The binder covers a patch of β-strands and adjoining loops on a fibronectin type-III domain of mouse Contactin-6, a surface that mixes hydrophobic, hydroxyl-bearing and basic side chains. Every structure and binding outcome described here is a computational prediction, not a measurement.

Target sequence: APGNINGGGGSRSELVITWEAIPEELQNGEGFGYIVMFRPVGTTAWMKERVALVESSKFIYRNESIMPLSPFEVKVGVYNNEGEGSLSTVTIVYSGED

Starting antibody Fv: VH: EVQLQESGAELMKPGASVKISCKATGYTFTDYDMEWIKQRPGHSLEWIGEIDVEYGSAYYNEKVKGKVTFTADASSNTAYMQLSSLTSEDSAVYYCARSGALFDYWGQGTTLTVSS VL: DIELTQSPATLSVTPGDSVSLSCRASQSIRDVLHWYQQKSHESPRLLIKYANILESGIPSRFSGSGSGTDFTLSINSVETEDFGVYFCQQGLRAPYTFGGGTKLDIK

Structure prediction before any mutation:
Amino acid sequence: APGNINGGGGSRSELVITWEAIPEELQNGEGFGYIVMFRPVGTTAWMKERVALVESSKFIYRNESIMPLSPFEVKVGVYNNEGEGSLSTVTIVYSGED
Amino acid sequence: EVQLQESGAELMKPGASVKISCKATGYTFTDYDMEWIKQRPGHSLEWIGEIDVEYGSAYYNEKVKGKVTFTADASSNTAYMQLSSLTSEDSAVYYCARSGALFDYWGQGTTLTVSS
Amino acid sequence: DIELTQSPATLSVTPGDSVSLSCRASQSIRDVLHWYQQKSHESPRLLIKYANILESGIPSRFSGSGSGTDFTLSINSVETEDFGVYFCQQGLRAPYTFGGGTKLDIK
Repeated sequence: APGNINGGGGSRSELVITWEAIPEELQNGEGFGYIVMFRPVGTTAWMKERVALVESSKFIYRNESIMPLSPFEVKVGVYNNEGEGSLSTVTIVYSGED
Repeated sequence: EVQLQESGAELMKPGASVKISCKATGYTFTDYDMEWIKQRPGHSLEWIGEIDVEYGSAYYNEKVKGKVTFTADASSNTAYMQLSSLTSEDSAVYYCARSGALFDYWGQGTTLTVSS
Repeated sequence: DIELTQSPATLSVTPGDSVSLSCRASQSIRDVLHWYQQKSHESPRLLIKYANILESGIPSRFSGSGSGTDFTLSINSVETEDFGVYFCQQGLRAPYTFGGGTKLDIK
């Protein structure tokens, strides 16, 4: 699972999530990418997005209903053509200011 | 009402293995991670790690790497922690608790005593 | 790991006194600091989350403040059921860590 999950920054109702990329030599199989799971603190339903491998280890979620500086629970995992790997533990990431 | 019911106290010999259970009721089991916390007499609380009970993904504190294994059975709403190669340092109260990052509901604790 | 240092280790008070308990983090944890109460022979109970949000069912005499590295739990007019040990906990990132605790004793 990816480590060093962080966030912050962004503007108006954005949630910016970053993580430490898995080294290329450990990326197994075609179709390698990341899974980002997130939900507002206090809710139960996870939003889950696949992030295809590009040079980025960053995901931005934009929604006008997001309140500024609000906390989200975040997990990051990996996938490839054979399925999903393990997920990280929870990290708290705050939505943007403004 | 959210409740976490742990298995009973254990008296074990050094070198043995033990499996502690935590049965959850009053909420949708797969909506929340299950956490495990250790408290030795005279010491503070120590987070052991967590399991995502929906996907079976476990994360362990480096301080307990190789000592513990987490599993979960969603059909019985039960999470398990197995401790192996027991020593006197493993004597403690072990809690399960709900939710990652903070711990809003706790089990009653399982006292493990390891003595020869 | 993010270390949390609680002070004082023990605080002896008479019911009716107002008290403040301190928790200091080794690095900024923003406001992701939670407080728990543990009475003798009981499991911990969540009191305050995210530095200053009172958990449902907790009396309003409890309050929390602080951000970054310095945090305070305040009890206005201590009652007899408040005696026990209080722990702070950071939840910003794993490994989640606890302070060493402050024991609140009756004088």

Binder residues carry the prefix H: (heavy chain) or L: (light chain), and target residues have none. Numbering is sequential along each chain. Each round mutates the current lead, initially the starting Fv, and is compared with it.

Round 1 introduces H:Y59H in CDR-H2. Computationally, this variant binds less well than the current lead. A smaller, more polar ring replaces the phenol, but neither version can be placed reliably on the target, so contacts cannot explain the difference.

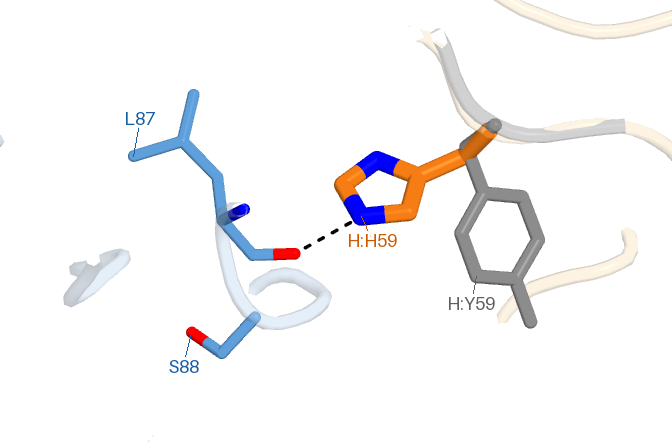
H:Y59H near L87 and S88, with the old binder overlaid on the new pose and, as in all close-ups, the old side chain gray, the new one orange and target residues blue. The close-ups each come from a single predicted structure, whose polar contacts are dashed; the text goes by what most predictions agree on, which may be fewer bonds.

Round 2 tests H:E54G, and the predicted comparison with the current lead comes out worse. Glycine removes a negative charge and makes CDR-H2 more flexible, without producing a defined binding mode.

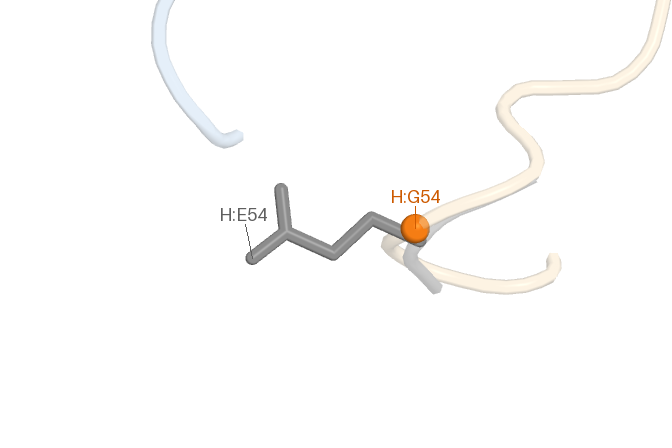
H:E54G, old binder overlaid on the new pose, with no target residue near enough to draw.

In round 3, the binder with H:D52E is expected to bind less tightly than the current lead. This CDR-H2 carboxylate reaches one methylene farther, and the docking remains uncertain.

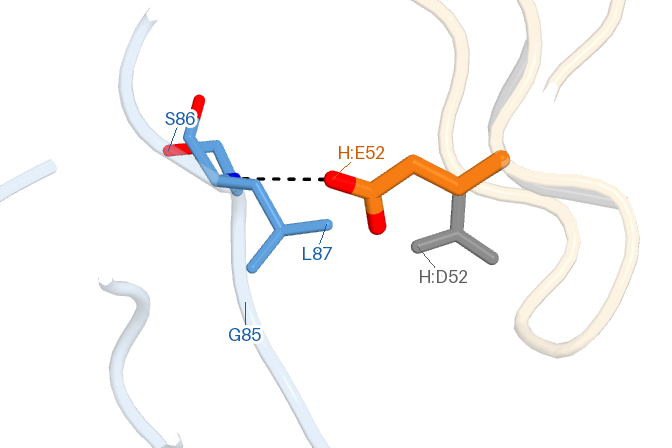
H:D52E near G85, S86 and L87, old binder overlaid on the new pose.

Round 4 combines L:R93L+L:Y96Q, and predicted engagement with the target fades. CDR-L3 loses both a positive charge and an aromatic ring. With no dependable pose, neither loss can be singled out.

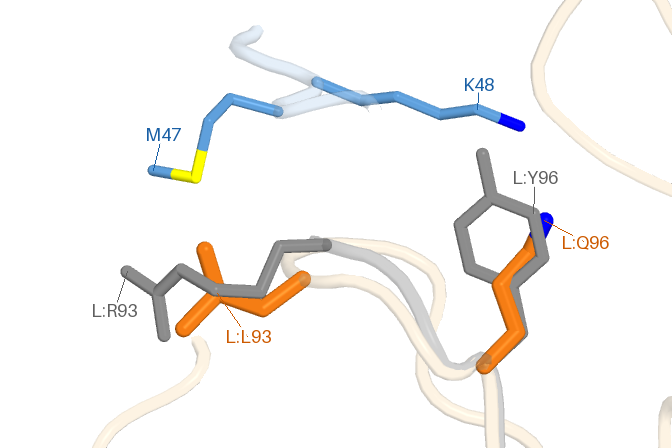
L:R93L+L:Y96Q near M47 and K48, old binder overlaid on the new pose.

Swapping in H:D52T in round 5 leaves a weaker predicted binder, again without a settled orientation. Both the longer acid and this neutral residue fall short of aspartate, which suggests that length and charge may each matter here.

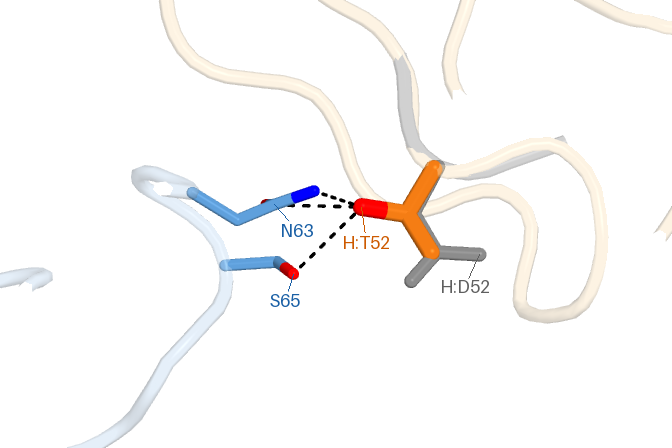
H:D52T near N63 and S65, old binder overlaid on the new pose.

Round 6 makes H:E50L+H:Y55E, which compares unfavorably with the current lead in computed binding. CDR-H2 trades an acid for a hydrophobe at one site and a ring for an acid at another. No trustworthy interface emerges to show why.

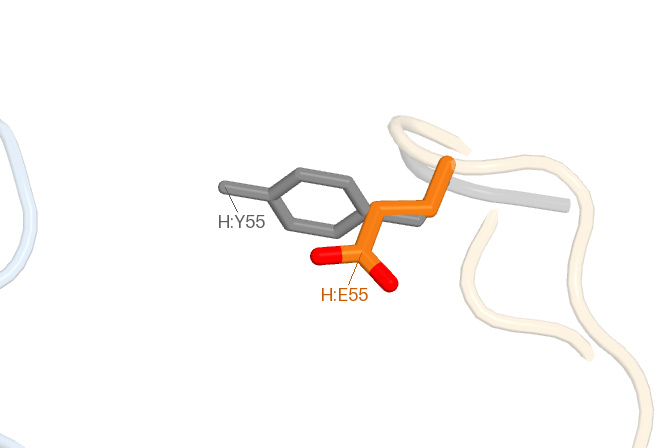
H:E50L+H:Y55E, with the H:Y55E site shown as old binder overlaid on the new pose and no target residue near enough to draw.

Round 7 tests L:D31P+L:Y50E, and the predicted result is worse. Proline constrains the CDR-L1 backbone while glutamate replaces a CDR-L2 ring, but the complex is too uncertain to assign a cause.

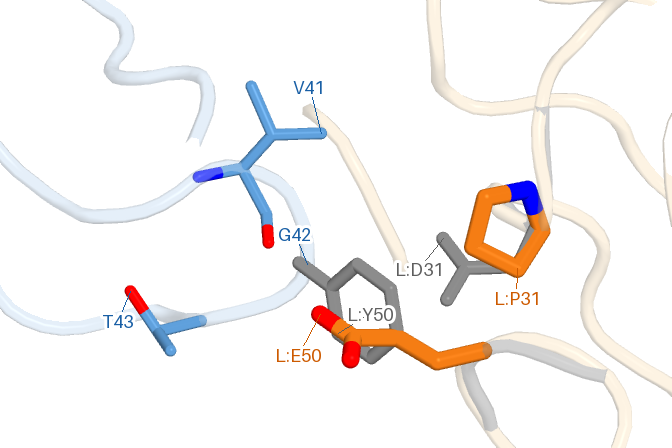
L:D31P+L:Y50E near V41, G42 and T43, old binder overlaid on the new pose.

In round 8, the binder with H:S57V is expected to hold the target less firmly. Valine removes a CDR-H2 hydroxyl capable of hydrogen bonding, although the pose is still unresolved. None of the mutations so far is retained.

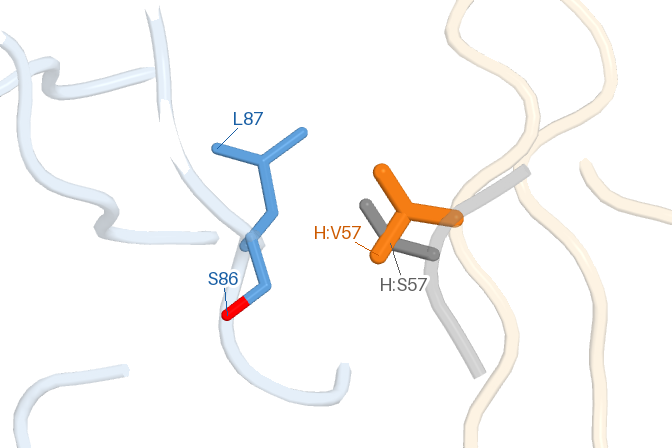
H:S57V with target residues S86 and L87.

Round 9 combines H:Y59H+L:Y96R, and predicted engagement intensifies greatly. A defined pose appears where there was none. H:H59 hydrogen bonds to the L87 backbone and rests against S88 and T89, while L:R96 in CDR-L3 hydrogen bonds to the V90 backbone. Both side chains can donate hydrogen bonds, which plausibly suits a loop with exposed main chain. The histidine alone did not help in round 1 and the arginine is untested alone, so the gain belongs to the pair. This variant becomes the current lead.

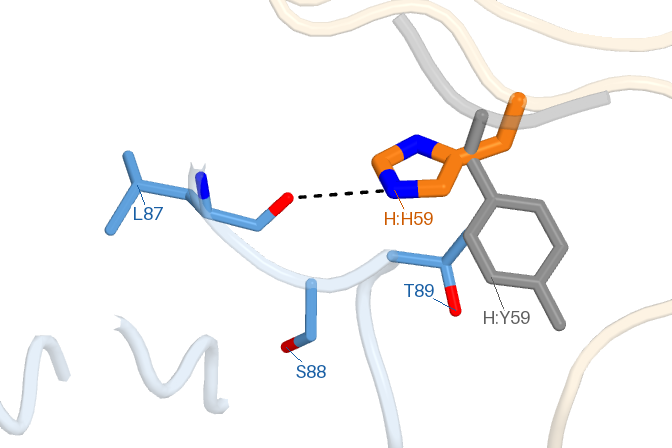
H:Y59H, from H:Y59H+L:Y96R, with target residues L87, S88 and T89.

Swapping in L:D31L in round 10 gives a stronger predicted binder. The CDR-L1 aspartate hydrogen bonds to Y94 and lies against it, whereas leucine only grazes the ring. The contacts therefore do not account for the gain, though shedding a charge that is costly to desolvate might. L:D31L is carried forward.

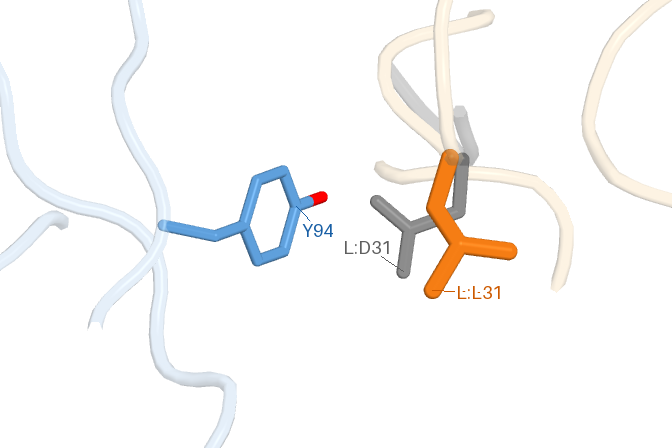
L:D31L with target residue Y94.

Round 11 makes H:D31E+H:Y55I, and computed binding falls below that of the current lead. Glutamate in CDR-H1 keeps the aspartate's backbone hydrogen bond to R39 and its contact with T44, and isoleucine meets L87 as tyrosine did. The unchanged partners leave the decline unexplained, and the pair is dropped.

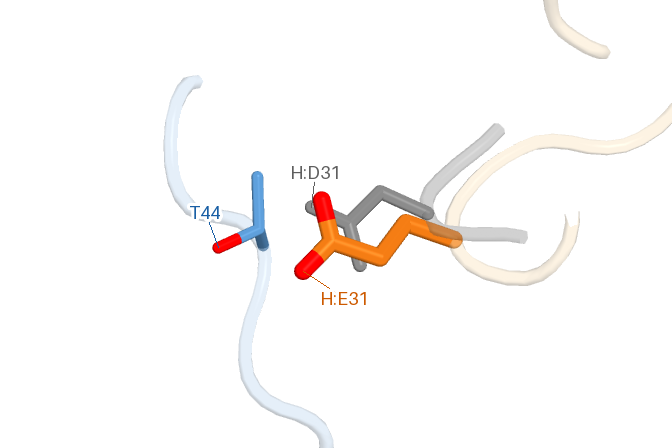
H:D31E, from H:D31E+H:Y55I, with target residue T44.

Round 12 tests H:Y55H+L:V32L, with a far worse predicted result. In the current lead, H:Y55 lies against L87, and L:V32 in CDR-L1 sits against I92 and Y94. The variant loses its defined pose. Histidine may offer leucine too little nonpolar surface, or the larger residue at L:32 may crowd its neighbors; the two effects cannot be separated. Neither mutation is kept.

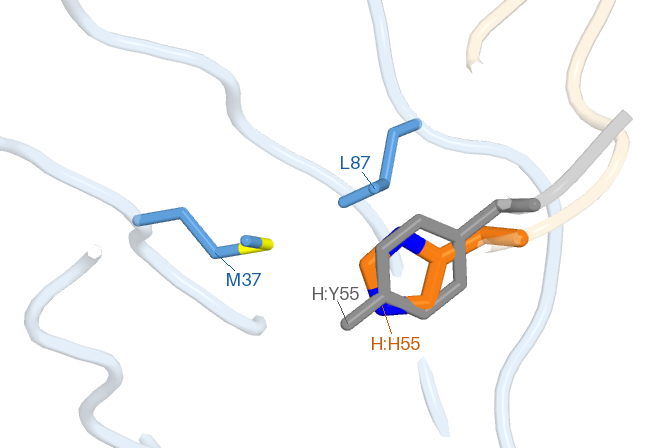
H:Y55H, from H:Y55H+L:V32L, with target residues M37 and L87.

In round 13, the binder with L:A94H is expected to bind much less tightly. The CDR-L3 alanine fits against T89, and with histidine no reliable pose remains. A space suited to a methyl group probably cannot hold an imidazole ring, so alanine stays.

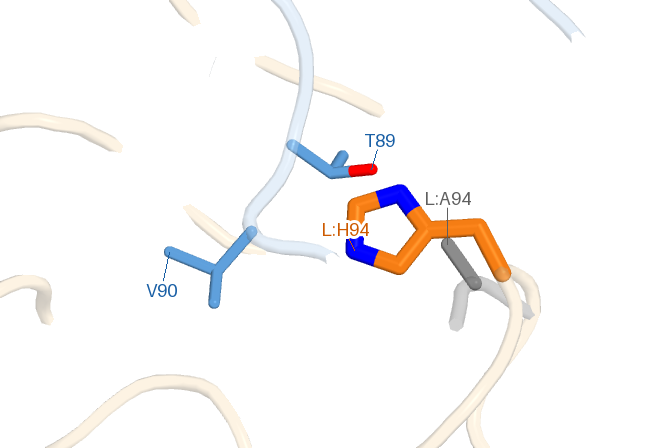
L:A94H with T89 and V90, the variant overlaid on the earlier design's pose.

Round 14 introduces H:S99G in CDR-H3, and predicted engagement strengthens. Neither residue touches the target consistently, but H:Y55 gains a contact with M37. The effect appears indirect: removing the side chain may let the loops settle so that the ring meets more hydrophobic surface. H:S99G joins the current lead.

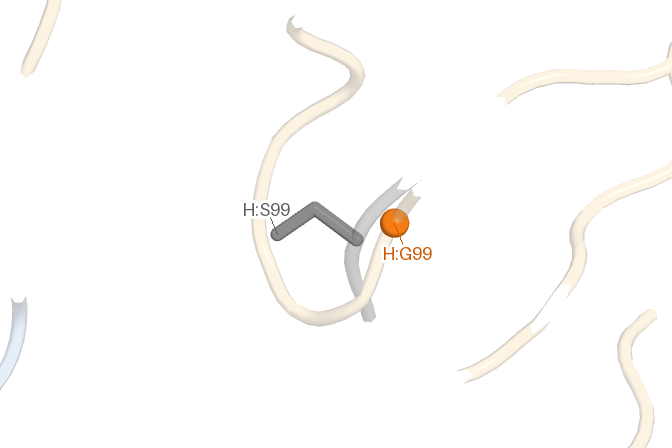
H:S99G, with no target residue near enough to draw.

Swapping in H:E54G in round 15 leaves an about equally good predicted binder. Neither glutamate nor glycine makes a lasting target contact, and a new hydrogen bond from H:Y55 to K48 brings no clear benefit. The same mutation was unfavorable in round 2, so its effect seems to depend on the background. It is not adopted.

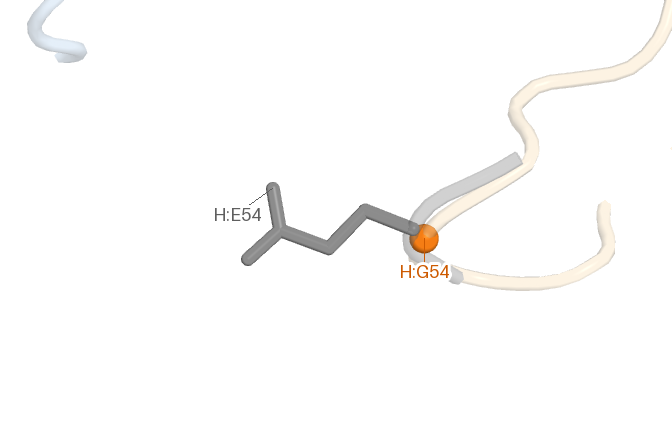
H:E54G, with no target residue near enough to draw.

Round 16 makes L:V32K+L:L92I, and computed binding is far poorer than for the current lead. Beforehand, L:V32 contacts I92 and Y94, while L:L92 in CDR-L3 both leans on I92 and forms a main-chain hydrogen bond with it. Afterward, the binder cannot be placed with confidence. Lysine may bring a charge into a hydrophobic contact, and β-branching at L:92 may disturb the backbone pairing. Either could be responsible, and both are discarded.

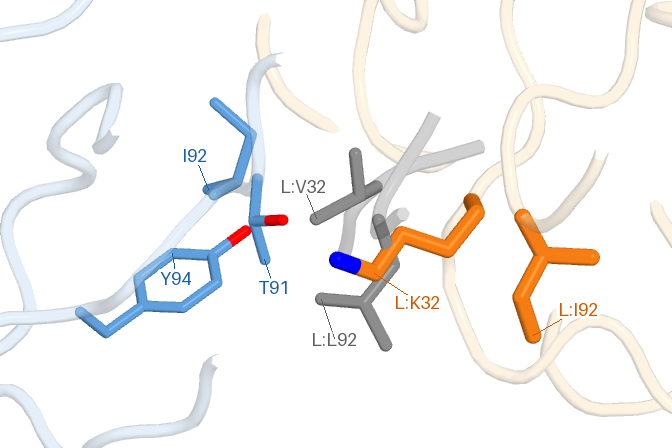
L:V32K+L:L92I with target residues T91, I92 and Y94.

Round 17 tests H:D31T, and the predicted result is roughly equivalent. Threonine loses the T44 contact but preserves the hydrogen bond to R39, which uses the binder's backbone. The negative charge therefore seems dispensable here. The current lead is unchanged.

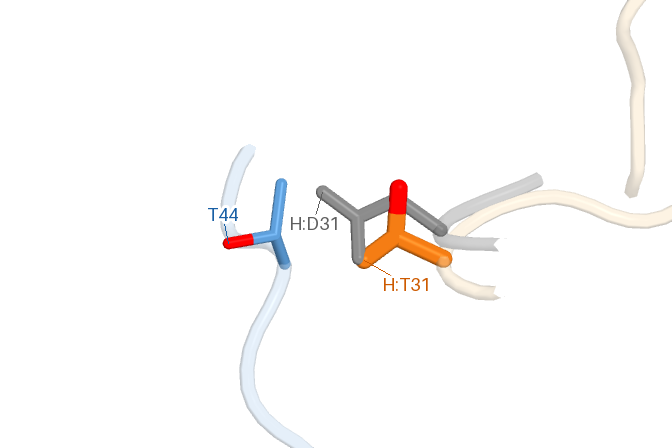
H:D31T with target residue T44.

In round 18, the binder with L:G91E is expected to bind far more weakly. The CDR-L3 glycine only brushes I92, yet glutamate abolishes the defined pose. There may be no room for a charged side chain here, or the loop may need glycine's conformational freedom next to L:L92. The mutation is not kept.

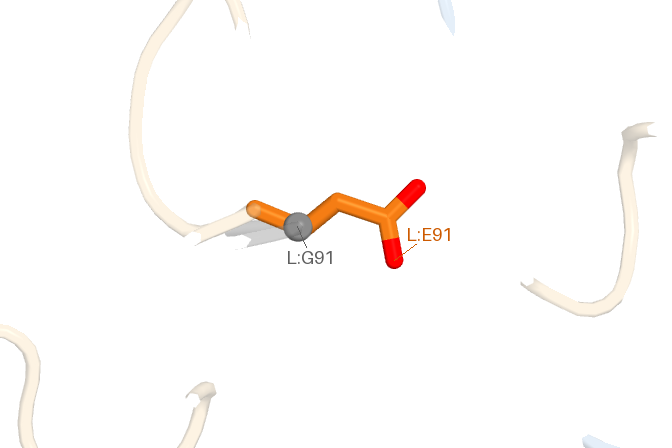
L:G91E overlaid on the earlier design's pose, with no target residue near enough to draw.

The best design overall is the lead from round 14, carrying H:Y59H+H:S99G+L:D31L+L:Y96R. It is predicted to bind far better than the starting Fv, with moderate confidence in the modelled interface.

Final sequence: VH: EVQLQESGAELMKPGASVKISCKATGYTFTDYDMEWIKQRPGHSLEWIGEIDVEYGSAHYNEKVKGKVTFTADASSNTAYMQLSSLTSEDSAVYYCARGGALFDYWGQGTTLTVSS VL: DIELTQSPATLSVTPGDSVSLSCRASQSIRLVLHWYQQKSHESPRLLIKYANILESGIPSRFSGSGSGTDFTLSINSVETEDFGVYFCQQGLRAPRTFGGGTKLDIK

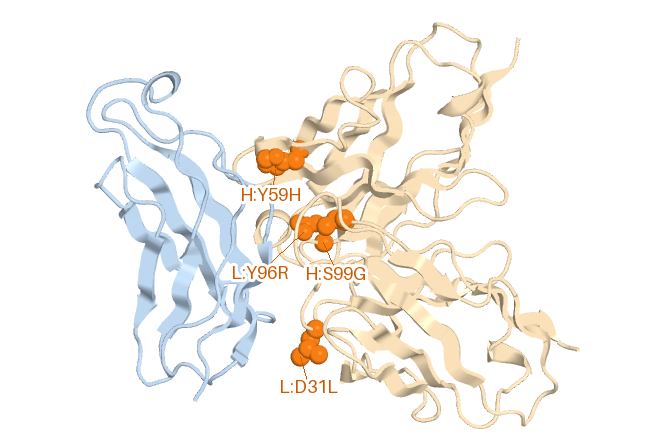
The whole final complex, with the target pale blue, the binder pale orange and side chains that differ from the start as orange spheres.

The predictions favor a binder that follows the target from L87 to Y94 and hydrogen bonds to its main chain. Polar side chains at H:S57 and H:H59 meet the L87 backbone, L:R96 meets that of V90, and L:L92 pairs its own backbone with I92. Nonpolar contacts flank these bonds: H:Y55 against M37 and L87, L:V32 against I92 and Y94, H:A101 against I92, and the small L:A94 against T89, which H:E50 also touches. The short acids H:D33 and H:D52 form salt bridges with K75. Around the edges, H:D31 and H:Y32 meet T44, L:Y50 meets V41, and L:R30 meets Y94.

The predictions also favor keeping H:H59 and L:R96 together, with leucine over aspartate at L:31 and glycine over serine at H:99. Threonine is tolerated at H:31, as is glycine at H:54 in the improved background. They disfavor a bulky ring at L:94 and an acid at L:91, and they counsel caution in replacing H:Y55, L:V32 or L:L92, although those positions were changed only in pairs. An added hydrogen bond does not by itself improve predicted binding to this surface, whereas keeping side chains compact where the light chain approaches T89 and I92 appears to matter.